The target is the pyridoxamine 5'-phosphate oxidase N-terminal domain-containing protein from Actinomycetota.

Target sequence: MALAELQRALDASLAGASPLSKRLFSKGGMDASEVQRFVNRVMGATVATVGPDGRPHAALVLAACDDGTLIFTASPGSALLRNLGLSPAVALTVTAPEHDVTVRGTADRLGQAGELDELVERLHALAKRGRFTPPGWIGELCSVQIEKIFAS

Starting binder sequence: SRQRREIRAALDSHRRQLAHPELLTAEQTTAILKSLIRILSIVNALGYPDAEVAEAFELFGKAEKVQDRF

Backbone model:
Amino acid sequence: MALAELQRALDASLAGASPLSKRLFSKGGMDASEVQRFVNRVMGATVATVGPDGRPHAALVLAACDDGTLIFTASPGSALLRNLGLSPAVALTVTAPEHDVTVRGTADRLGQAGELDELVERLHALAKRGRFTPPGWIGELCSVQIEKIFAS
Amino acid sequence: SRQRREIRAALDSHRRQLAHPELLTAEQTTAILKSLIRILSIVNALGYPDAEVAEAFELFGKAEKVQDRF
Repeated sequence: MALAELQRALDASLAGASPLSKRLFSKGGMDASEVQRFVNRVMGATVATVGPDGRPHAALVLAACDDGTLIFTASPGSALLRNLGLSPAVALTVTAPEHDVTVRGTADRLGQAGELDELVERLHALAKRGRFTPPGWIGELCSVQIEKIFAS
Repeated sequence: SRQRREIRAALDSHRRQLAHPELLTAEQTTAILKSLIRILSIVNALGYPDAEVAEAFELFGKAEKVQDRF
């Protein structure tokens, strides 16, 4: 269901894109399922937020994709979380040698990982294990409402 | 295995560096964050023991706070 929403976001973003962007992302692009696997394999992202004076801030964070929902972490008291308290606007990039995913949207703050047992259990289940998922996700978890996403 | 010993050594090294966060440069902090992301991708993909996974998440949280200084 949320993968279908992610797929619609990918399709809509490409349909509305400039001719240059369409050329860059139409060949070798990823569908929603491929994006999800890629994000969960890399596990890291750069997240940009808007600071108090309107200036951009970027930080390396952990990231995952839970059934089409992009999740990232931030430490309590971080500049990233302070900026999200002022403006929910975010950009997120996941990059590896073989693929790039670029996202623009708004962040929803979900709460502390220690208080989100069901979500954390799902994130652990994304790991390839045949047993109880480990404890791990620490800090505040945020989800992204996607406005634009490009994947290649 | 060699890969597992390398991961253990990297975690030990990062823990030692993060014990003195005031001494870390921006470059060192970024290198630690990138190393921990790579470690997490490996240990989650291969089903490493819970203790190593939990340690990598913990150290990432510590390094993330240091990156705010820069």

The structures and the binding effects described here all came from computation; none was measured.

## Variant 1: positions 50, 53 and 64

This variant carried three substitutions in the binder's third helix: aspartate 50 to glutamate, valine 53 to tyrosine, and glutamate 64 to glutamine. One would expect it to bind the target more tightly than the starting design, by a clear margin. Asp50 had rested on the target's Pro134, whereas Glu50 lay against Phe132. Val53 had made only slight contact with Arg129 and Pro135; Tyr53 reached His124 and Arg129. Glu64 had hydrogen-bonded to Ser75, both side chain and backbone, and Gln64 kept those bonds while adding one to the backbone of Leu60. The larger surface of tyrosine may have helped, but the three changes came together and none can be credited alone. All three were carried forward, making this the current lead.

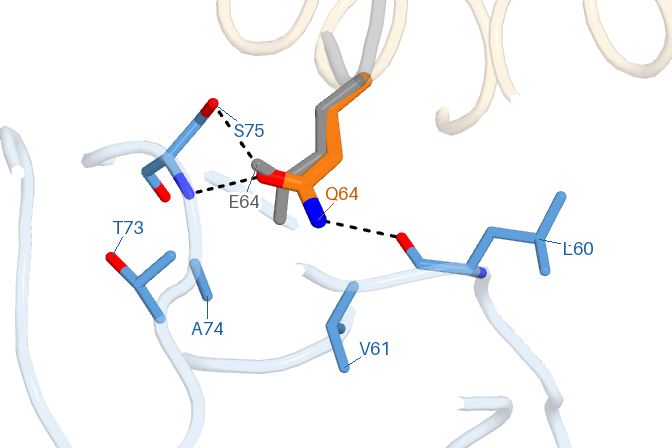
Close-up of glutamate 64 to glutamine, with the old side chain in gray, the new one in orange and target residues Leu60, Val61, Thr73, Ala74 and Ser75 in blue. In every panel, a dashed line is a polar contact in that particular model; the text counts only contacts that most of the models share.

## Variant 2: position 40

The substitution was leucine 40 to glutamate, in the second helix. The prediction was strongly destabilizing for binding. In the current lead, Leu40 sat against the target's Met43 and Leu62, two nonpolar side chains. The model could not place the variant reliably, so no new contacts can be described. The likely reason is that a negative charge is poorly suited to a greasy patch that offers it no partner. Leu40 stayed.

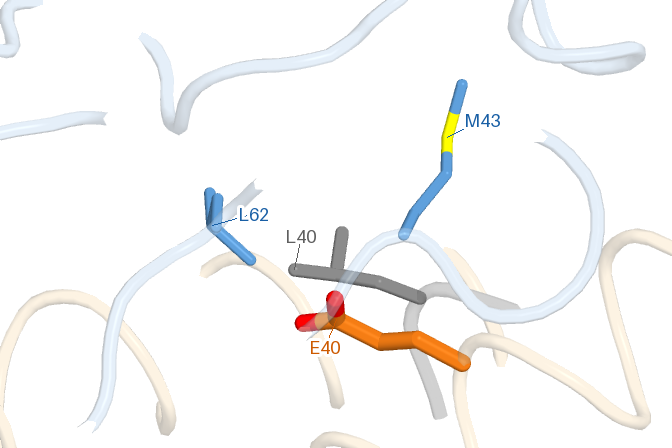
Close-up of leucine 40 to glutamate, with target residues Met43 and Leu62.

## Variant 3: position 60

Here phenylalanine 60, in the third helix, was changed to leucine. The computed effect was to weaken affinity for the target severely. Phe60 had covered the target's Val61 and Leu62. Leucine is also nonpolar but smaller and not aromatic, so lost contact area is a reasonable inference. The variant had no dependable modelled pose, however, and the contacts cannot show what replaced the old arrangement. Phe60 was kept.

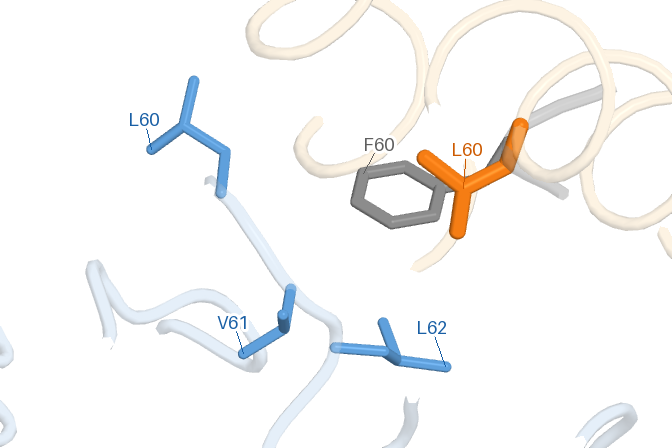
Close-up of phenylalanine 60 to leucine, with target residues Leu60, Val61 and Leu62.

## Variant 4: position 53

The substitution was tyrosine 53 to phenylalanine, which removes one hydroxyl and keeps the ring. It was predicted to hurt binding, and badly. Tyr53 had lain against the target's His124 and Arg129. The result suggests that the hydroxyl mattered, yet the current lead showed no hydrogen bond from it, and the variant was not placed with confidence. The contacts therefore leave the size of the loss unexplained. Tyr53 remained.

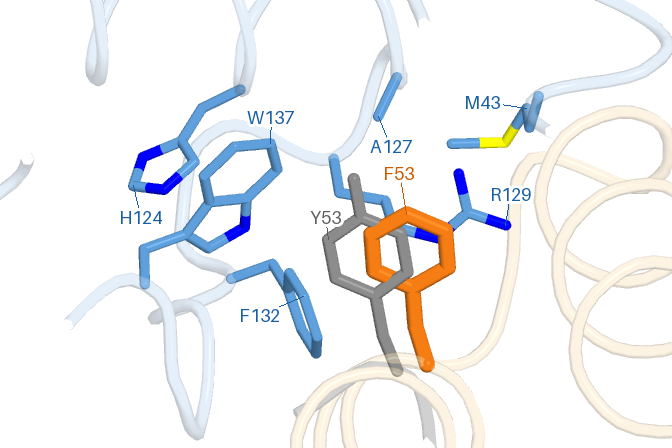
Close-up of tyrosine 53 to phenylalanine, with target residues Met43, His124, Ala127, Arg129, Phe132 and Trp137.

## Variant 5: positions 45, 50 and 53

Three substitutions were combined: alanine 45 to lysine in the second helix, and glutamate 50 to aspartate and tyrosine 53 to valine in the third. The last two restored the starting residues. One would expect this variant to bind the target much more weakly than the current lead. Ala45 had only grazed the target's Lys128, and Lys45 found no lasting contact. Asp50 still touched Phe132, as Glu50 had. Val53 also met Phe132 but gave up His124 and Arg129. Placing a lysine near the target's Lys128 may have added repulsion, though the three effects cannot be separated. None was adopted.

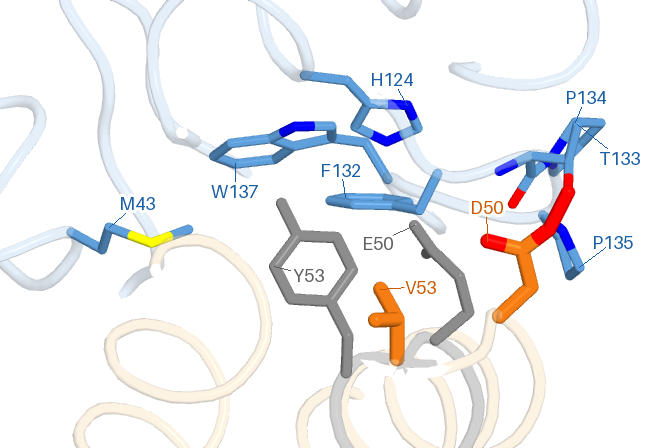
Close-up of tyrosine 53 to valine and glutamate 50 to aspartate, with target residues Met43, His124, Phe132, Thr133, Pro134, Pro135 and Trp137.

## Variant 6: position 57

Phenylalanine 57, in the third helix, was replaced by methionine. The prediction was essentially neutral for binding. Phe57 had rested on the target's Leu62, Gly136 and Trp137, and Met57 touched the same three residues. Methionine is long, flexible and nonpolar, which probably let it cover the same surface without a ring. With no predicted gain, the current lead kept Phe57.

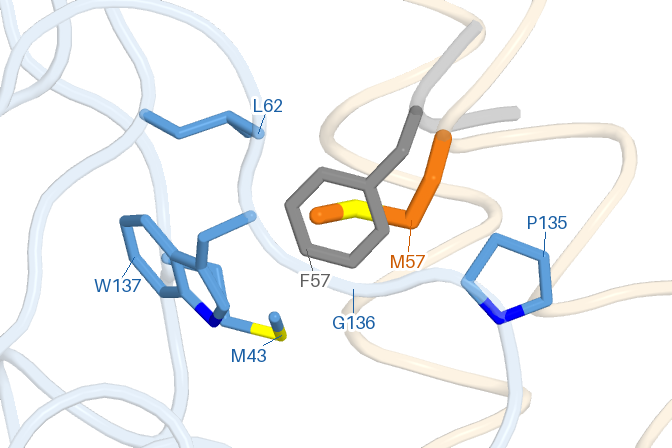
Close-up of phenylalanine 57 to methionine, with target residues Met43, Leu62, Pro135, Gly136 and Trp137.

## Variant 7: position 60

The substitution was phenylalanine 60 to tyrosine, which keeps the ring and adds a hydroxyl. It was computed to weaken affinity for the target, plainly though not drastically. Tyr60 held the old contacts with the target's Val61 and Leu62, and its side chain gained a hydrogen bond to the backbone of Leu62. A likely explanation is that placing a polar group in nonpolar surroundings cost more than the new bond returned. Phe60 stayed in the lead.

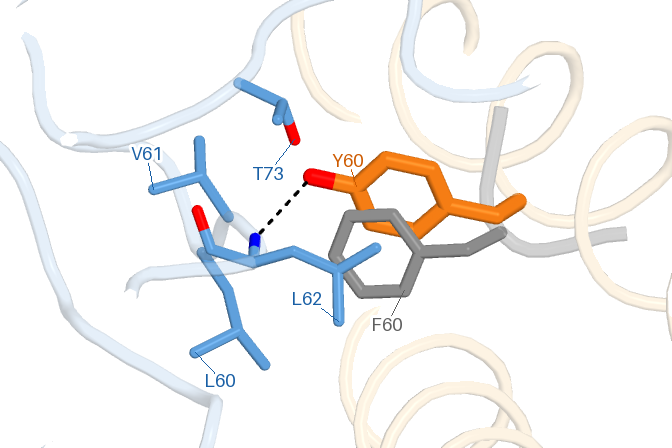
Close-up of phenylalanine 60 to tyrosine, with target residues Leu60, Val61, Leu62 and Thr73.

## Variant 8: positions 44, 45 and 67

This variant combined asparagine 44 to leucine and alanine 45 to methionine, both in the second helix, with glutamine 67 to tyrosine near the end of the third. Together they were predicted to hurt binding greatly. Asn44 had touched the target's Met43 and Ala127 and bonded, backbone to backbone, with Lys128. Ala45 had contributed little. Gln67 had lain on Ala59, its side chain hydrogen-bonded to the backbone of Leu60. Tyrosine is much bulkier than glutamine and may not have fitted there, but the variant's pose was unreliable and the blame cannot be divided. All three original residues were retained.

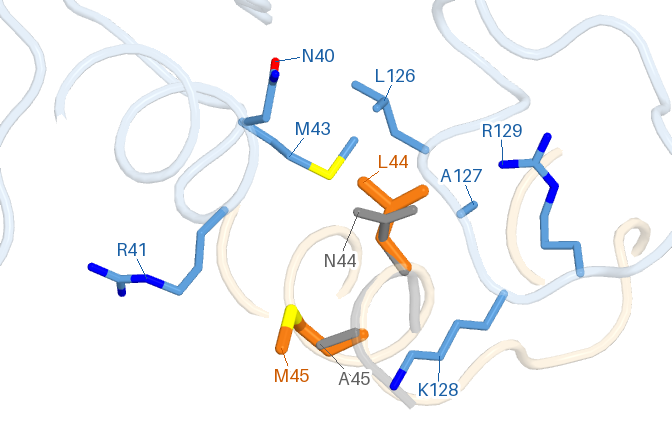
Close-up of asparagine 44 to leucine and alanine 45 to methionine, the variant laid onto the earlier design's pose, with target residues Asn40, Arg41, Met43, Leu126, Ala127, Lys128 and Arg129.

## Variant 9: position 50

Glutamate 50, in the third helix, was changed to leucine. One would expect the variant to bind the target more weakly than the current lead. Glu50 had sat against the target's Phe132; Leu50 moved to Ala127 instead. Elsewhere, the binder's Lys65 settled on Ser75, while Tyr53 lost its contact with Arg129. Leucine carries no charge, and this part of the target includes the basic residues Arg129 and Arg131, so losing a favorable negative charge is a plausible cause. Glu50 was kept.

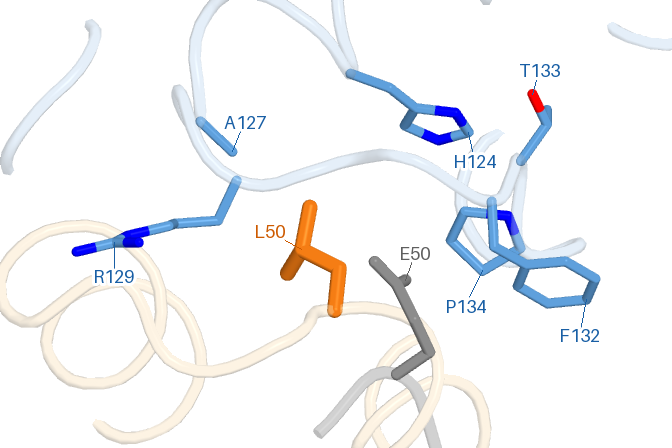
Close-up of glutamate 50 to leucine, with target residues His124, Ala127, Arg129, Phe132, Thr133 and Pro134.

## Variant 10: positions 50, 60 and 67

The substitutions, all in the third helix, were glutamate 50 to valine, phenylalanine 60 to tyrosine and glutamine 67 to leucine. The combination was predicted to be strongly destabilizing for binding. Before the change, Glu50 touched the target's Phe132, Phe60 covered Val61 and Leu62, and Gln67 bonded to the backbone of Leu60. Leucine cannot make that last hydrogen bond, which may have contributed. Tyrosine 60 alone had given a smaller predicted loss, so it probably does not account for everything. No confident placement was available to settle the matter, and the lead was unchanged.

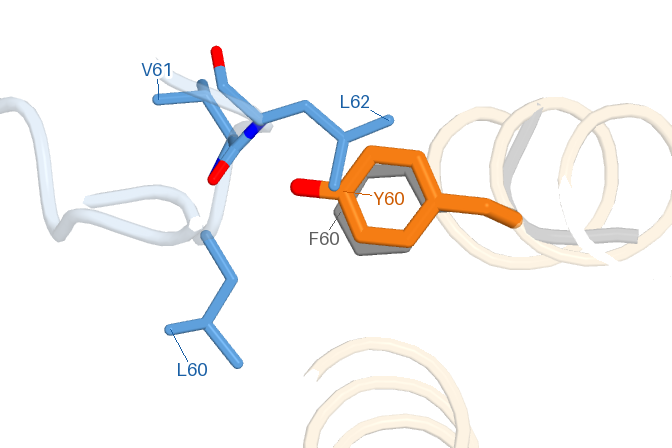
Close-up of phenylalanine 60 to tyrosine, the variant laid onto the earlier design's pose, with target residues Leu60, Val61 and Leu62.

## Variant 11: position 65

Lysine 65, late in the third helix, was replaced by proline. The computed effect was to improve affinity for the target. Lys65 had made only marginal contact with the target's Ser75 and Pro76, while Pro65 sat firmly against Ser75. Glu50 also gained contact with Thr133. Proline is often unwelcome within a helix, but the model tolerated it here. Its compact, uncharged side chain may simply suit this spot better than a long, charged one. Pro65 joined the current lead.

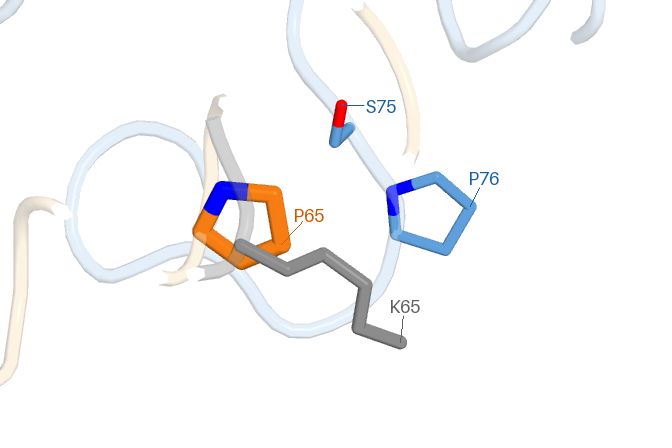
Close-up of lysine 65 to proline, with target residues Ser75 and Pro76.

## Variant 12: position 57

The substitution was phenylalanine 57 to isoleucine. It was predicted to hurt binding by a clear margin. Phe57 had touched the target's Leu62, Gly136 and Trp137; Ile57 met only Ile138. The side chain of Asn44 gained a hydrogen bond to the backbone of Lys128, but Tyr48 lost its backbone hydrogen bond to Arg129, and Tyr53 lost contact with that same arginine. Isoleucine is shorter than phenylalanine or methionine, so insufficient reach would fit both results at this position. Phe57 stayed.

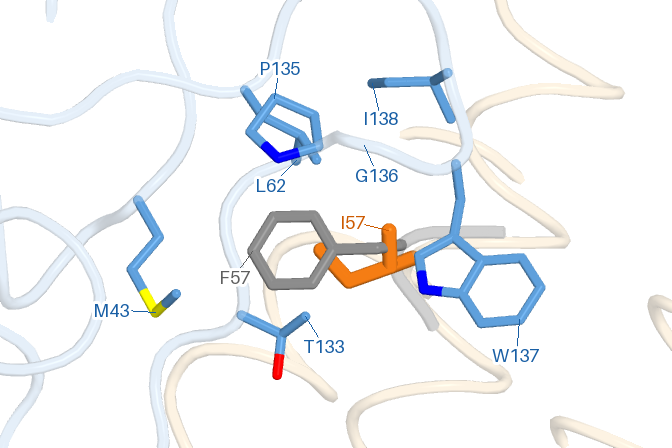
Close-up of phenylalanine 57 to isoleucine, with target residues Met43, Leu62, Thr133, Pro135, Gly136, Trp137 and Ile138.

## Variant 13: position 60

Phenylalanine 60 to leucine was tried again, now with Pro65 present. One would expect this variant to bind the target far more weakly than the current lead. This time the contacts could be read: Leu60 kept the target's Leu62 but lost Val61. Asn44 gained a hydrogen bond to the backbone of Lys128 but left Met43, Tyr48 lost its backbone bond to Arg129, and Glu50 lost Thr133. The smaller side chain probably covered too little surface. Phe60 was retained.

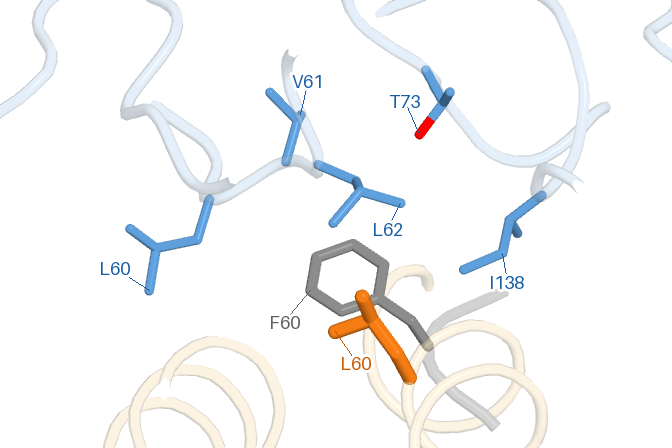
Close-up of phenylalanine 60 to leucine, with target residues Leu60, Val61, Leu62, Thr73 and Ile138.

## Variant 14: position 34

Lysine 34, in the second helix, was changed to arginine. The prediction was about neutral for binding. Lys34 had only brushed the target's Leu60, and Arg34 did no more. Both side chains are long and positively charged, so a similar result is unsurprising. The lead kept Lys34.

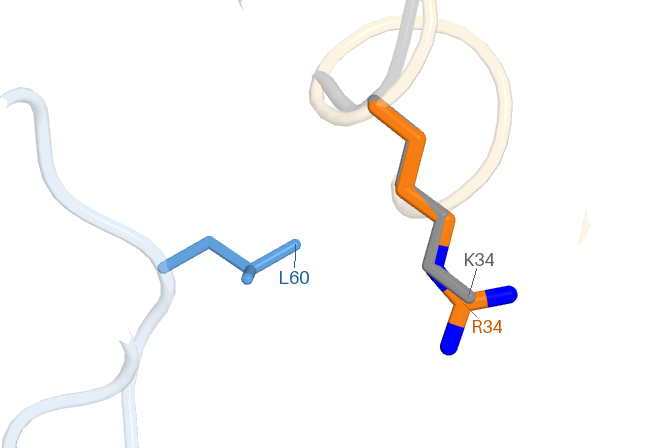
Close-up of lysine 34 to arginine, with target residue Leu60.

## Variant 15: positions 60, 65 and 67

Three aromatic residues went into the third helix: phenylalanine 60 to tryptophan, proline 65 to tyrosine and glutamine 67 to tryptophan. Together they were computed to weaken affinity for the target severely. Phe60 had covered the target's Val61 and Leu62, Pro65 had touched Ser75, and Gln67 had contacted Ala59 and Leu60 while bonding to the latter's backbone. The added bulk may have been too much, but the uncertain pose and the joint changes prevent a firmer reading. None was carried forward.

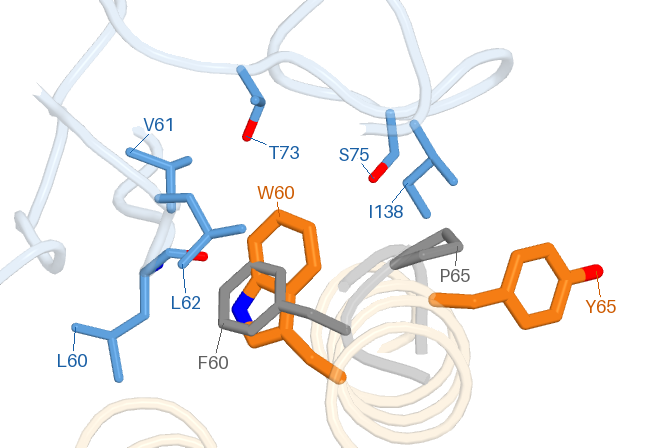
Close-up of phenylalanine 60 to tryptophan and proline 65 to tyrosine, with target residues Leu60, Val61, Leu62, Thr73, Ser75 and Ile138.

## Variant 16: position 34

The substitution was lysine 34 to leucine. It was predicted to help binding clearly. Where Lys34 had barely met the target's Leu60, Leu34 lay well against it, a natural match of two nonpolar side chains. Elsewhere, Tyr53's side chain gained a hydrogen bond to the backbone of Phe132, Ala54 met Pro134, and Phe57 met Phe132. In exchange, Asn44 lost Ala127, Glu50 lost Thr133, and Phe57 lost Gly136. Leu34 was adopted.

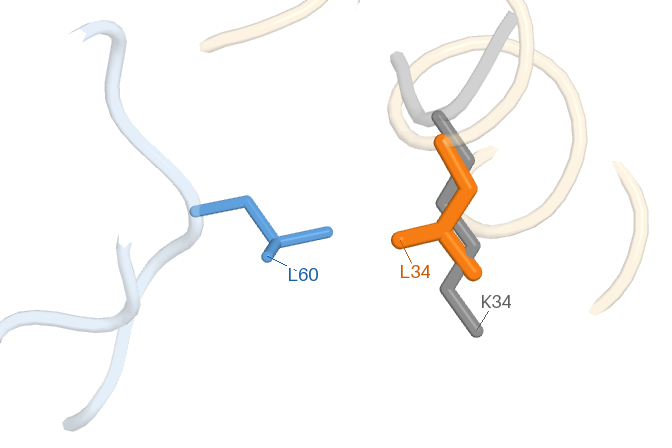
Close-up of lysine 34 to leucine, with target residue Leu60.

## What this target wants from a binder

The best design overall was this last one, carrying Leu34, Glu50, Tyr53, Gln64 and Pro65. It was predicted to bind far more tightly than the starting design.

Final binder sequence: SRQRREIRAALDSHRRQLAHPELLTAEQTTAILLSLIRILSIVNALGYPEAEYAEAFELFGKAQPVQDRF

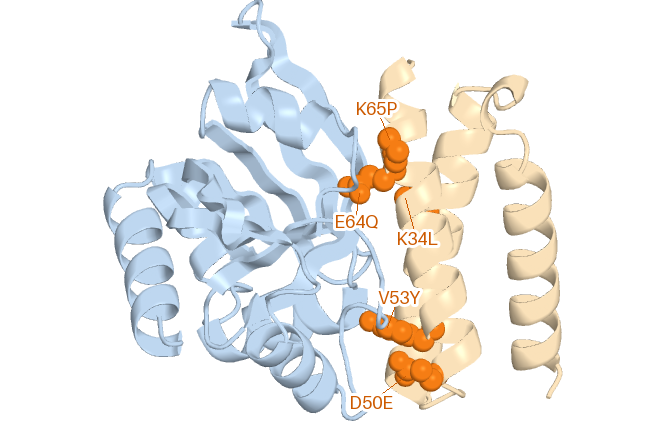
The whole final complex, with the target in pale blue, the binder in pale orange and the side chains that differ from the start as orange spheres.

The predictions favor a nonpolar face on the second helix: Leu33 and Leu34 against the target's Leu60, Ile37 against Gly44, and Leu40 against Met43 and Leu62. A charge at position 40 should be avoided, and at 34 leucine was preferred to either basic residue.

On the third helix, position 60 calls for phenylalanine: leucine looked too small, and tyrosine's added hydroxyl was unfavorable. Position 57 needs a nonpolar side chain with reach, either phenylalanine or methionine, rather than isoleucine. Position 53 favors tyrosine with its hydroxyl intact, which in the final model bonds to the backbone of Phe132. Position 50 favors glutamate, modelled in a salt bridge with Arg129; leucine was worse there.

Near the end of that helix, proline suited position 65 better than lysine. Gln64 and Gln67 supply hydrogen bonds to the target's backbone and are worth keeping, although each was changed only alongside other residues, so their separate value is unproven. The same doubt covers positions 44 and 45, where every change tried belonged to a losing combination.